Biochemist: The site on this dual specificity protein phosphatase 23, from Patellogastropoda, sets a run of acidic residues between aromatic and basic patches. How can an antibody Fv satisfy those carboxylates while covering the greasy surfaces nearby?

The target sequence is: MEGQFPLHFSWIVEDELCALAFPHLKDNLRYLVCNNVGYLVSLTAERSPDIQGFEDVIFPDLELVTIGIKDFTAPSLEQVKIFLQIMEQGKQNRKAVAIHCAHGKGRTGTIAACYLVKTYGLTSQQALDKVRQLRPGSVETVTQEQLVAEFETWYKDKLL

The starting Fv is: VH: EVQLVESGGGLVQPGGSLRLSCAASGFDIAFYSMHWVRQAPGKGLEWVASIRATYGYTSYADSVKGRFTISADTSKNTAYLQMNSLRAEDTAVYYCARLARSSNNPERNSYWGQGTLVTVSS VL: DIQMTQSPSSLSASVGDRVTITCRASQSVYFNLAWYQQKPGKAPKLLIYSASILQSGVPSRFSGSRSGTDFTLTISSLQPEDFATYYCQQNASYPYTFGQGTKVEIK

Structure prediction before any mutation:
Amino acid sequence: MEGQFPLHFSWIVEDELCALAFPHLKDNLRYLVCNNVGYLVSLTAERSPDIQGFEDVIFPDLELVTIGIKDFTAPSLEQVKIFLQIMEQGKQNRKAVAIHCAHGKGRTGTIAACYLVKTYGLTSQQALDKVRQLRPGSVETVTQEQLVAEFETWYKDKLL
Amino acid sequence: EVQLVESGGGLVQPGGSLRLSCAASGFDIAFYSMHWVRQAPGKGLEWVASIRATYGYTSYADSVKGRFTISADTSKNTAYLQMNSLRAEDTAVYYCARLARSSNNPERNSYWGQGTLVTVSS
Amino acid sequence: DIQMTQSPSSLSASVGDRVTITCRASQSVYFNLAWYQQKPGKAPKLLIYSASILQSGVPSRFSGSRSGTDFTLTISSLQPEDFATYYCQQNASYPYTFGQGTKVEIK
Repeated sequence: MEGQFPLHFSWIVEDELCALAFPHLKDNLRYLVCNNVGYLVSLTAERSPDIQGFEDVIFPDLELVTIGIKDFTAPSLEQVKIFLQIMEQGKQNRKAVAIHCAHGKGRTGTIAACYLVKTYGLTSQQALDKVRQLRPGSVETVTQEQLVAEFETWYKDKLL
Repeated sequence: EVQLVESGGGLVQPGGSLRLSCAASGFDIAFYSMHWVRQAPGKGLEWVASIRATYGYTSYADSVKGRFTISADTSKNTAYLQMNSLRAEDTAVYYCARLARSSNNPERNSYWGQGTLVTVSS
Repeated sequence: DIQMTQSPSSLSASVGDRVTITCRASQSVYFNLAWYQQKPGKAPKLLIYSASILQSGVPSRFSGSRSGTDFTLTISSLQPEDFATYYCQQNASYPYTFGQGTKVEIK
């Protein structure tokens, strides 16, 4: 019965970016490491995974990074930029990145959509559609949808 | 509908070269790892190579390292296997595939082409 | 490299029989184990992924389980369309590896 894999786990882009619900178990973290994840990005402002309770179980190649977003709200553009820097670090180190919030849908889906806009050149609507296809119920609020569109506009202006 | 269609198989002499193609439709290969898996006549499945096209990451079975090169062209939604220095033991049906990945969200999680036969014989 | 040792290499069974196929990994793969079915002249078809999750559209008589590095595919009541070769495959680390296959034949 022990060792169940992470709840709501899926790859958004295989071997680059995966998403999950809140990782309650050390075997959830072992699963991520076994799948070459080097960065776990926690989007929950309300709580963090208990990584300190796992320190006697060695995860030397897994780094926890917190970008706390209030539940049911959108990230700021600065929070998206921080996440994109982590993705670049993962690319440089040949490690995948995992993101989570409580259920792996609203906040997680919003950040993932922004990644797809920047990295794969999708429009905001194409990115929302892709994330929702891969993870049903993703991007839960109008404000979250609007942030993805705002990010696309900002990114296009930056390229000019 | 997802489809993978292999082409480029045929008869080739030992030491020769051949390039296989895998045309994908119904999904964008930029978001998935693409795999080649082969099966010698009467034998089991052998994983050959994989590519993550956008990052350019590749992996190979030891039996083909240095001789085979996997590549992809995302603008054509096509993966390729360049096979050099072919040997008799490379004779097999070659499949292009998306192999299963871990997930607990619903989606069909694997797709295979029909295979293309490569025969290495003098 | 992770070796996958599959047993038996072949078996004969009758329609309605319970069939069990096992696969052992040479080191831990956690849940990164899939089961494929292949019929003659056809490409493999995914049955089970993540050790125990049934692929959509696969009949519920198929099930998978894990105990440490030992994995089991079970067919609870064999049907005529289940006579095929079955392969396990680890997807924990490159190179990915298959078991050698189990041919299930009609008795």

Structural biologist: Every structure and binding effect here comes from computation, not measurement. Numbering runs sequentially along each chain, and each variant is compared with the incumbent, the best design so far.

Biochemist: What does heavy-chain R52M do?

Structural biologist: Predicted affinity decreases sharply. In CDR-H2, the arginine forms a salt bridge with target Glu16 and hydrogen bonds to Tyr120 and the Glu14 backbone. The variant has no reliable pose, but a bulky, nonpolar side chain may suit this acidic spot poorly.

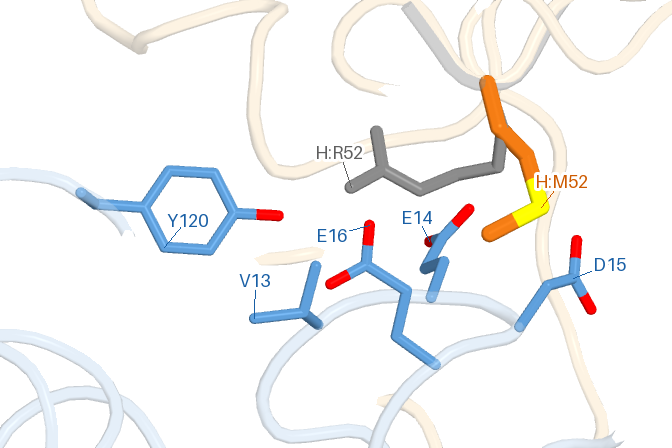
Heavy-chain R52M overlaid on the earlier pose near target Glu14, Glu16 and Tyr120, with the old side chain gray, the new orange and target residues blue. These views use one predicted model apiece and draw its polar contacts as dashes; the text goes by what most predictions agree on, which may be fewer bonds.

Biochemist: And heavy-chain F31L with Y55G?

Structural biologist: The pair ranks far worse. The CDR-H1 phenylalanine lies against target Leu116, Tyr120 and Lys130, while the CDR-H2 tyrosine covers Glu16 and Lys91 and hydrogen-bonds to Tyr115. Losing both rings may cost too much contact, though the pose is too uncertain to tell.

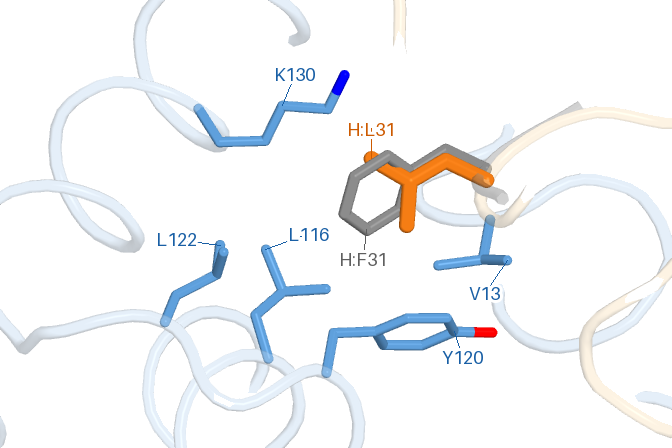
Heavy-chain F31L overlaid on the earlier pose near target Leu116, Tyr120 and Lys130.

Biochemist: Heavy-chain S33R with light-chain A92I?

Structural biologist: This also ranks far worse, without a dependable pose. The serine hydrogen-bonds to target Asp15 and, through its backbone, to Glu14; the alanine only grazes Cys34. Arginine might crowd the serine's site despite its complementary charge, but neither change is isolated.

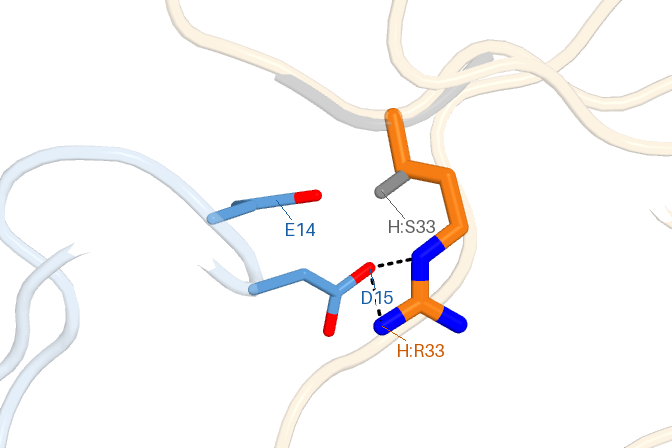
Heavy-chain S33R beside target Glu14 and Asp15.

Biochemist: What about heavy-chain F31L, Y57Q and S102Y?

Structural biologist: Predicted affinity decreases greatly. Besides the phenylalanine's contacts, this risks the tyrosine's hydrogen bond to the target Lys91 backbone and the CDR-H3 serine's to target Tyr31. With no trustworthy pose, the cause stays open.

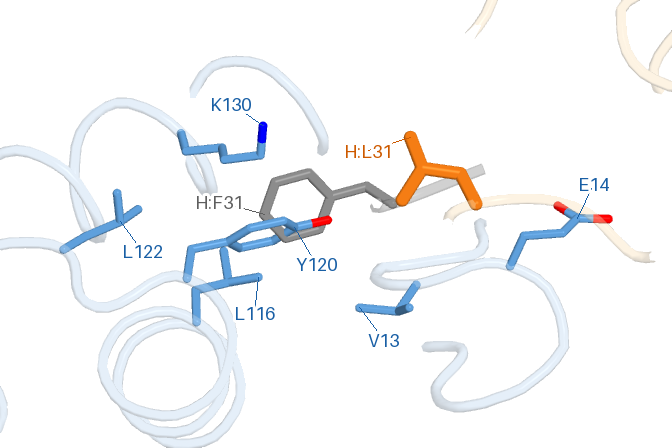
Heavy-chain F31L near target Leu116, Tyr120 and Lys130.

Biochemist: Heavy-chain Y55W alone?

Structural biologist: It ranks better and becomes the incumbent. Tryptophan gives up the hydrogen bond to target Tyr115, makes one to Glu16, keeps Lys91 and reaches Met87 and Gly90. The larger ring probably covers this helix surface more fully while still offering a donor to the carboxylate.

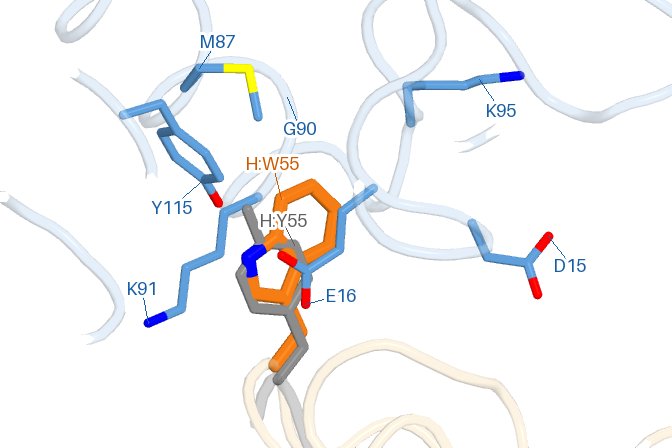
Heavy-chain Y55W among target Glu16, Met87, Gly90 and Lys91.

Biochemist: And nearby, heavy-chain Y57R?

Structural biologist: Predicted affinity decreases. Tyrosine rests against target Arg94 and bonds to the Lys91 backbone. Arginine bonds to the Asp15 and Arg94 backbones instead, but brings its positive charge close to Arg94, and repulsion plausibly outweighs those bonds.

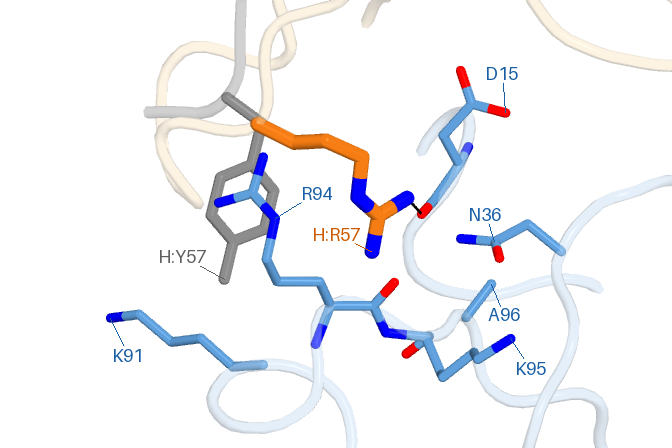
Heavy-chain Y57R near target Asp15, Lys91 and Arg94.

Biochemist: Heavy-chain R52Y with light-chain Y30E and F31M?

Structural biologist: That ranks far worse, and no clear pose emerges. It removes the salt bridge to target Glu16, along with CDR-L1 rings that contact target Asp27, Arg30, Tyr31, Cys34, Gln4 and Phe5. Any of these losses could contribute.

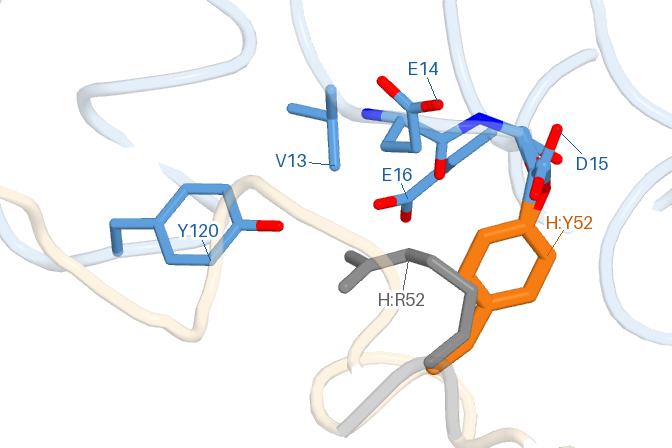
Heavy-chain R52Y near target Glu14, Asp15, Glu16 and Tyr120.

Biochemist: How do heavy-chain F31L, T58I and S103E fare?

Structural biologist: Predicted affinity is essentially unchanged, so the incumbent stays. Leucine loses target Leu116 but retains Val13, Tyr120, Lys130 and the backbone bond to Glu14. Isoleucine, like threonine, only brushes Arg94. Glutamate gains a bond to the target Trp11 backbone but sits near negatively charged Glu14, so effects may cancel. Leucine is tolerated in this company.

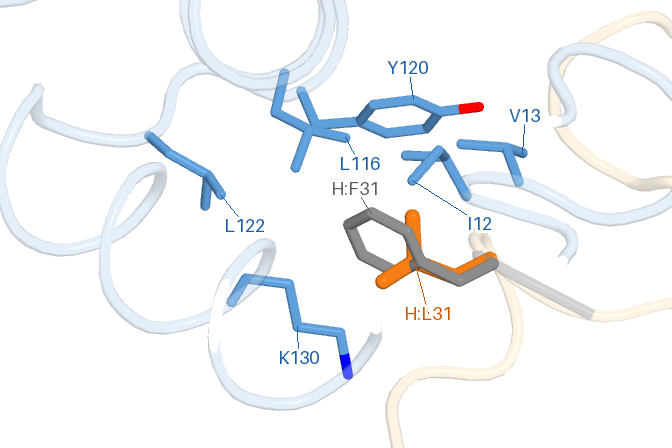
Heavy-chain F31L beside target Val13, Leu116, Tyr120 and Lys130.

Biochemist: And heavy-chain F31D?

Structural biologist: It ranks worse. Aspartate gains a salt bridge to target Lys130 and a hydrogen bond to Tyr120, but leaves Val13 and Leu116. Stripping water from a carboxylate on this largely hydrophobic patch probably costs more than the new bonds repay.

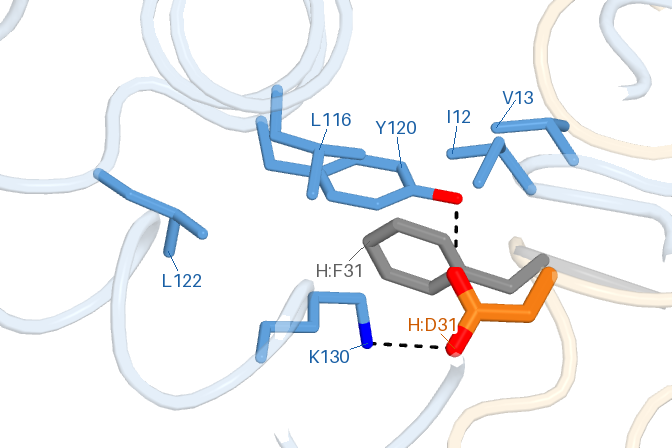
Heavy-chain F31D beside target Val13, Leu116, Tyr120 and Lys130.

Biochemist: Heavy-chain S103L with light-chain N32F?

Structural biologist: Predicted affinity decreases steeply. Leucine adds contact with target Phe5 and Tyr31, and phenylalanine trades a hydrogen bond to Asn35 for contact with Tyr31, Cys34 and Asn35. Meanwhile heavy-chain Arg52 loses its bonds to target Glu14, Glu16 and Tyr120, suggesting that the added bulk shifts the Fv.

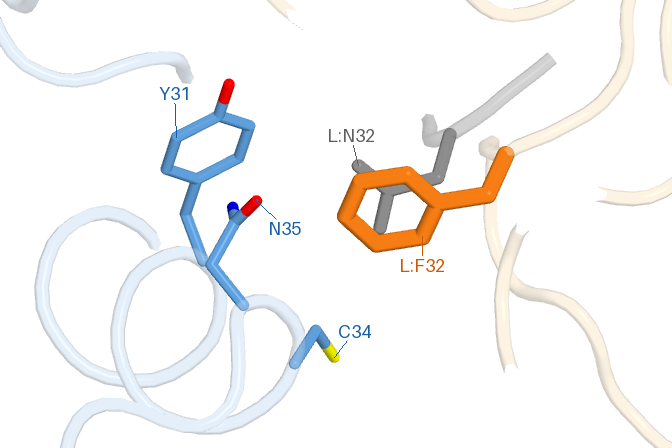
Light-chain N32F beside target Tyr31, Cys34 and Asn35.

Biochemist: What about heavy-chain R108E with light-chain A92I?

Structural biologist: This variant ranks better, and both changes carry forward. In CDR-L3, isoleucine settles against target Cys34, which alanine scarcely reaches. The arginine has no stable contact, and its replacement glutamate lies near target Glu14, seemingly unfavorably, though heavy-chain Arg101 gains a salt bridge to Glu14. Closer packing or that bridge may help, but the credit cannot be divided.

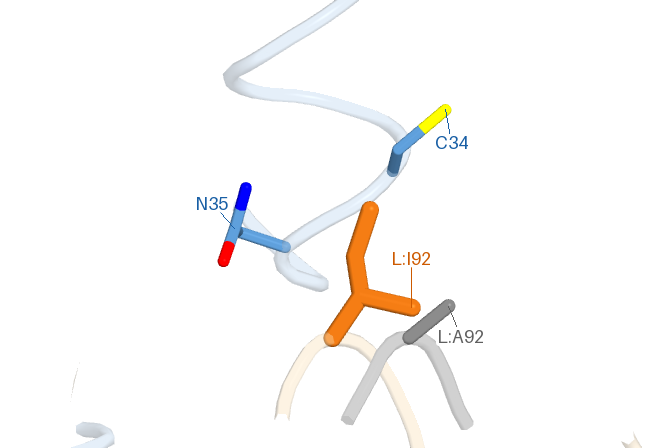
Light-chain A92I beside target Cys34 and Asn35.

Biochemist: Heavy-chain T54M, S102A and P106K?

Structural biologist: Together they rank worse. Methionine meets target Tyr120 as threonine does, alanine turns the serine's glancing contacts into contact with Phe5, and neither proline nor lysine engages the target steadily. The contacts don't explain the decrease; losing proline might loosen CDR-H3.

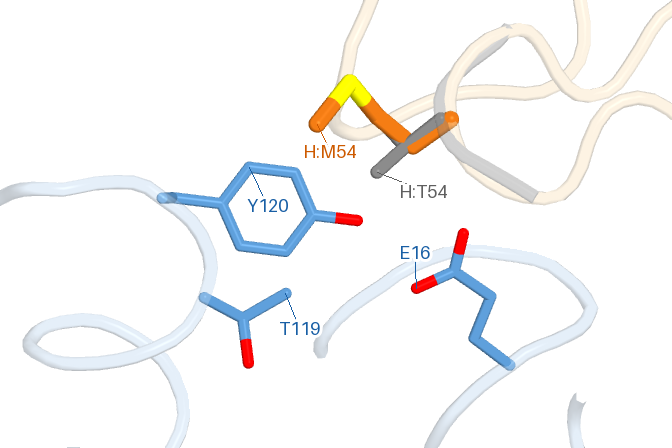
Heavy-chain T54M near target Glu16, Thr119 and Tyr120.

Biochemist: Heavy-chain T54N with N104V?

Structural biologist: Predicted affinity decreases markedly. The new CDR-H2 asparagine gains hydrogen bonds to target Glu16 and Tyr120. In CDR-H3, however, valine touches target His8 and Phe9 without the old asparagine's bonds to the Pro6, His8 and Phe9 backbones. Losing that network is the likelier cause, though not isolated.

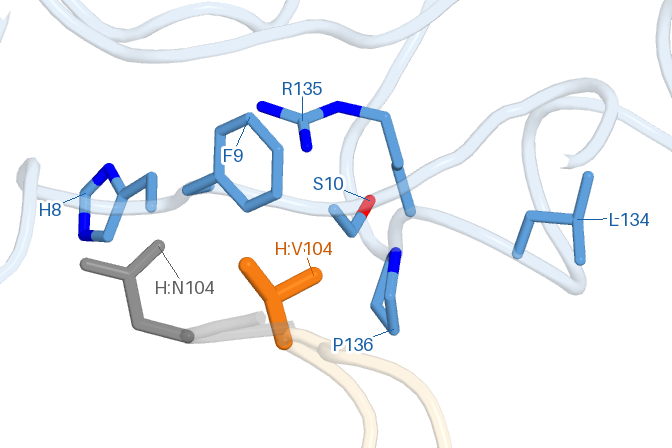
Heavy-chain N104V near target His8, Phe9 and Ser10, with the old binder overlaid on the new pose.

Biochemist: Heavy-chain F31Y with light-chain F31K?

Structural biologist: The ranking holds about level, and neither is kept. Tyrosine loses target Leu116 but preserves Tyr120, Lys130 and the Glu14 backbone bond. Lysine keeps target Phe5 while losing Gly3 and Gln4. Those lost contacts appear dispensable here.

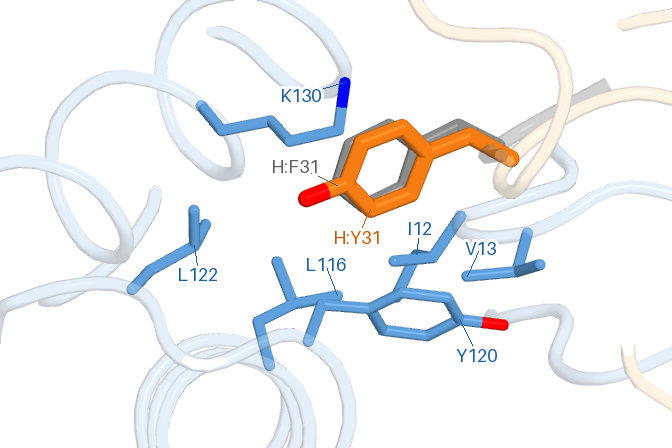
Heavy-chain F31Y beside target Leu116, Tyr120 and Lys130.

Biochemist: Heavy-chain W55R with light-chain I92S?

Structural biologist: Predicted affinity decreases. Arginine makes a salt bridge to target Glu16 but lacks tryptophan's contacts with Met87 and Gly90, and serine largely withdraws from Cys34. The charge pair apparently cannot make up for reduced packing at these sites.

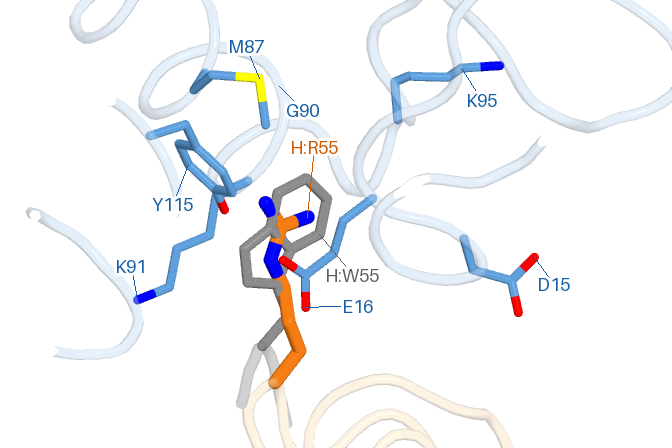
Heavy-chain W55R among target Glu16, Met87, Gly90 and Lys91.

Biochemist: And heavy-chain R52G, T54M and S102A?

Structural biologist: The combination ranks better and takes over as incumbent. Glycine surrenders the arginine's salt bridge and hydrogen bonds, yet the backbones of heavy-chain Ala53, Met54 and Trp55 now bond to target Glu16. Methionine lies against target Thr119 and Tyr120, and the CDR-H3 alanine against Tyr31. Glycine may let the loop cradle the carboxylate, as bulky replacements perhaps cannot. T54M and S102A rank worse alongside P106K, so context matters.

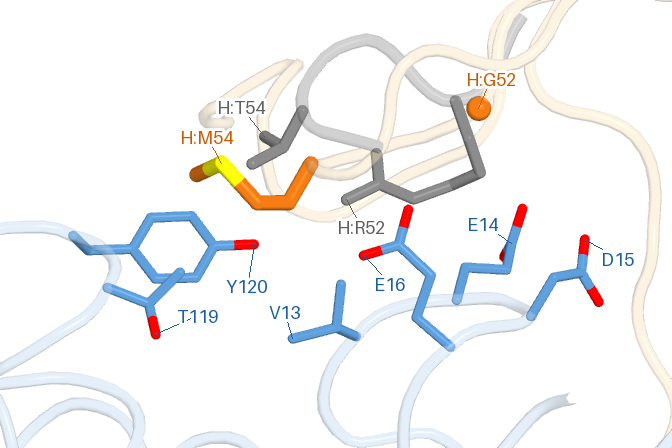
Heavy-chain T54M and R52G near target Glu14, Glu16, Thr119 and Tyr120.

Biochemist: Heavy-chain R101S with N104Q?

Structural biologist: Predicted affinity stays about the same, and the incumbent stands. Serine loses the salt bridge to target Asp15. Glutamine loses His8 but still bonds to the Pro6 and Phe9 backbones. New hydrogen bonds from heavy-chain Ala102 to target Tyr31 and heavy-chain Ser103 to target Trp11 may compensate.

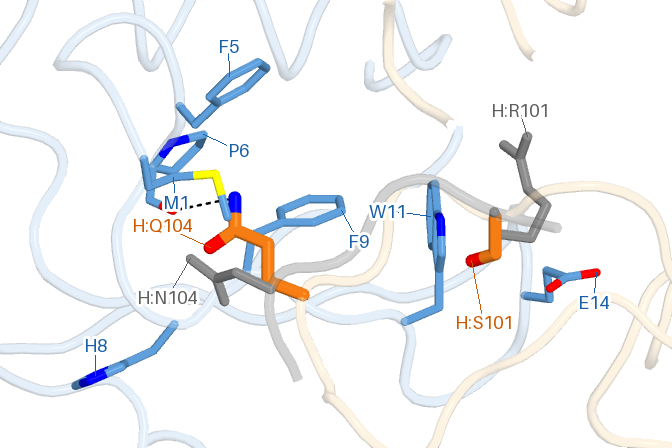
Heavy-chain N104Q and R101S near target Pro6, His8, Phe9, Trp11 and Glu14.

Biochemist: Which design is best overall?

Structural biologist: The one carrying heavy-chain R52G, T54M, Y55W, S102A and R108E with light-chain A92I. It ranks far better than the start, and its interface is predicted with confidence.

Its sequence is: VH: EVQLVESGGGLVQPGGSLRLSCAASGFDIAFYSMHWVRQAPGKGLEWVASIGAMWGYTSYADSVKGRFTISADTSKNTAYLQMNSLRAEDTAVYYCARLARASNNPEENSYWGQGTLVTVSS VL: DIQMTQSPSSLSASVGDRVTITCRASQSVYFNLAWYQQKPGKAPKLLIYSASILQSGVPSRFSGSRSGTDFTLTISSLQPEDFATYYCQQNISYPYTFGQGTKVEIK

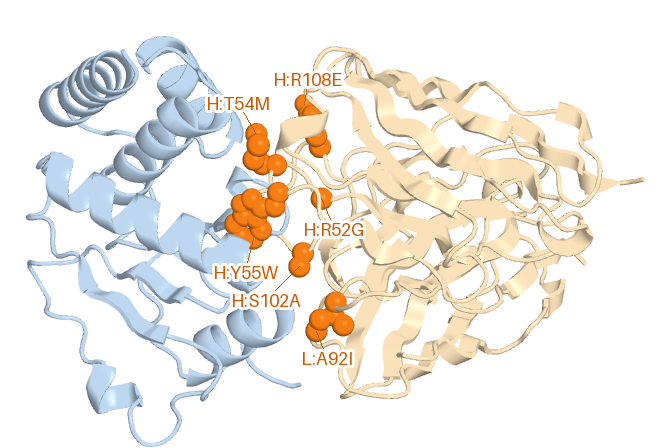
The final complex, with the target pale blue, the binder pale orange and side chains that differ from the start as orange spheres.

Biochemist: So what does this target want from a binder?

Structural biologist: The predictions favor hydrogen-bond donors around target Glu14, Asp15 and Glu16, supplied by heavy-chain Ser33 and the CDR-H1 and CDR-H2 backbones, with glycine at heavy-chain 52 and methionine at 54 as part of a package. Around these, they favor tryptophan at heavy-chain 55, the only gain traced to a single change, tyrosine at 57 against target Arg94, and an uncharged, hydrophobic or aromatic residue at heavy-chain 31 against target Tyr120. An amide at heavy-chain 104 suits the target backbone from Pro6 to Phe9, and isoleucine at light-chain 92 appears to suit target Cys34.

They disfavor aspartate at heavy-chain 31, arginine at 57 and methionine at 52 and, less certainly, added bulk at heavy-chain 33 or at heavy-chain 103 and light-chain 32 together. Avoid trading a well-seated ring for a salt bridge: at this site, that exchange tends to decrease predicted affinity.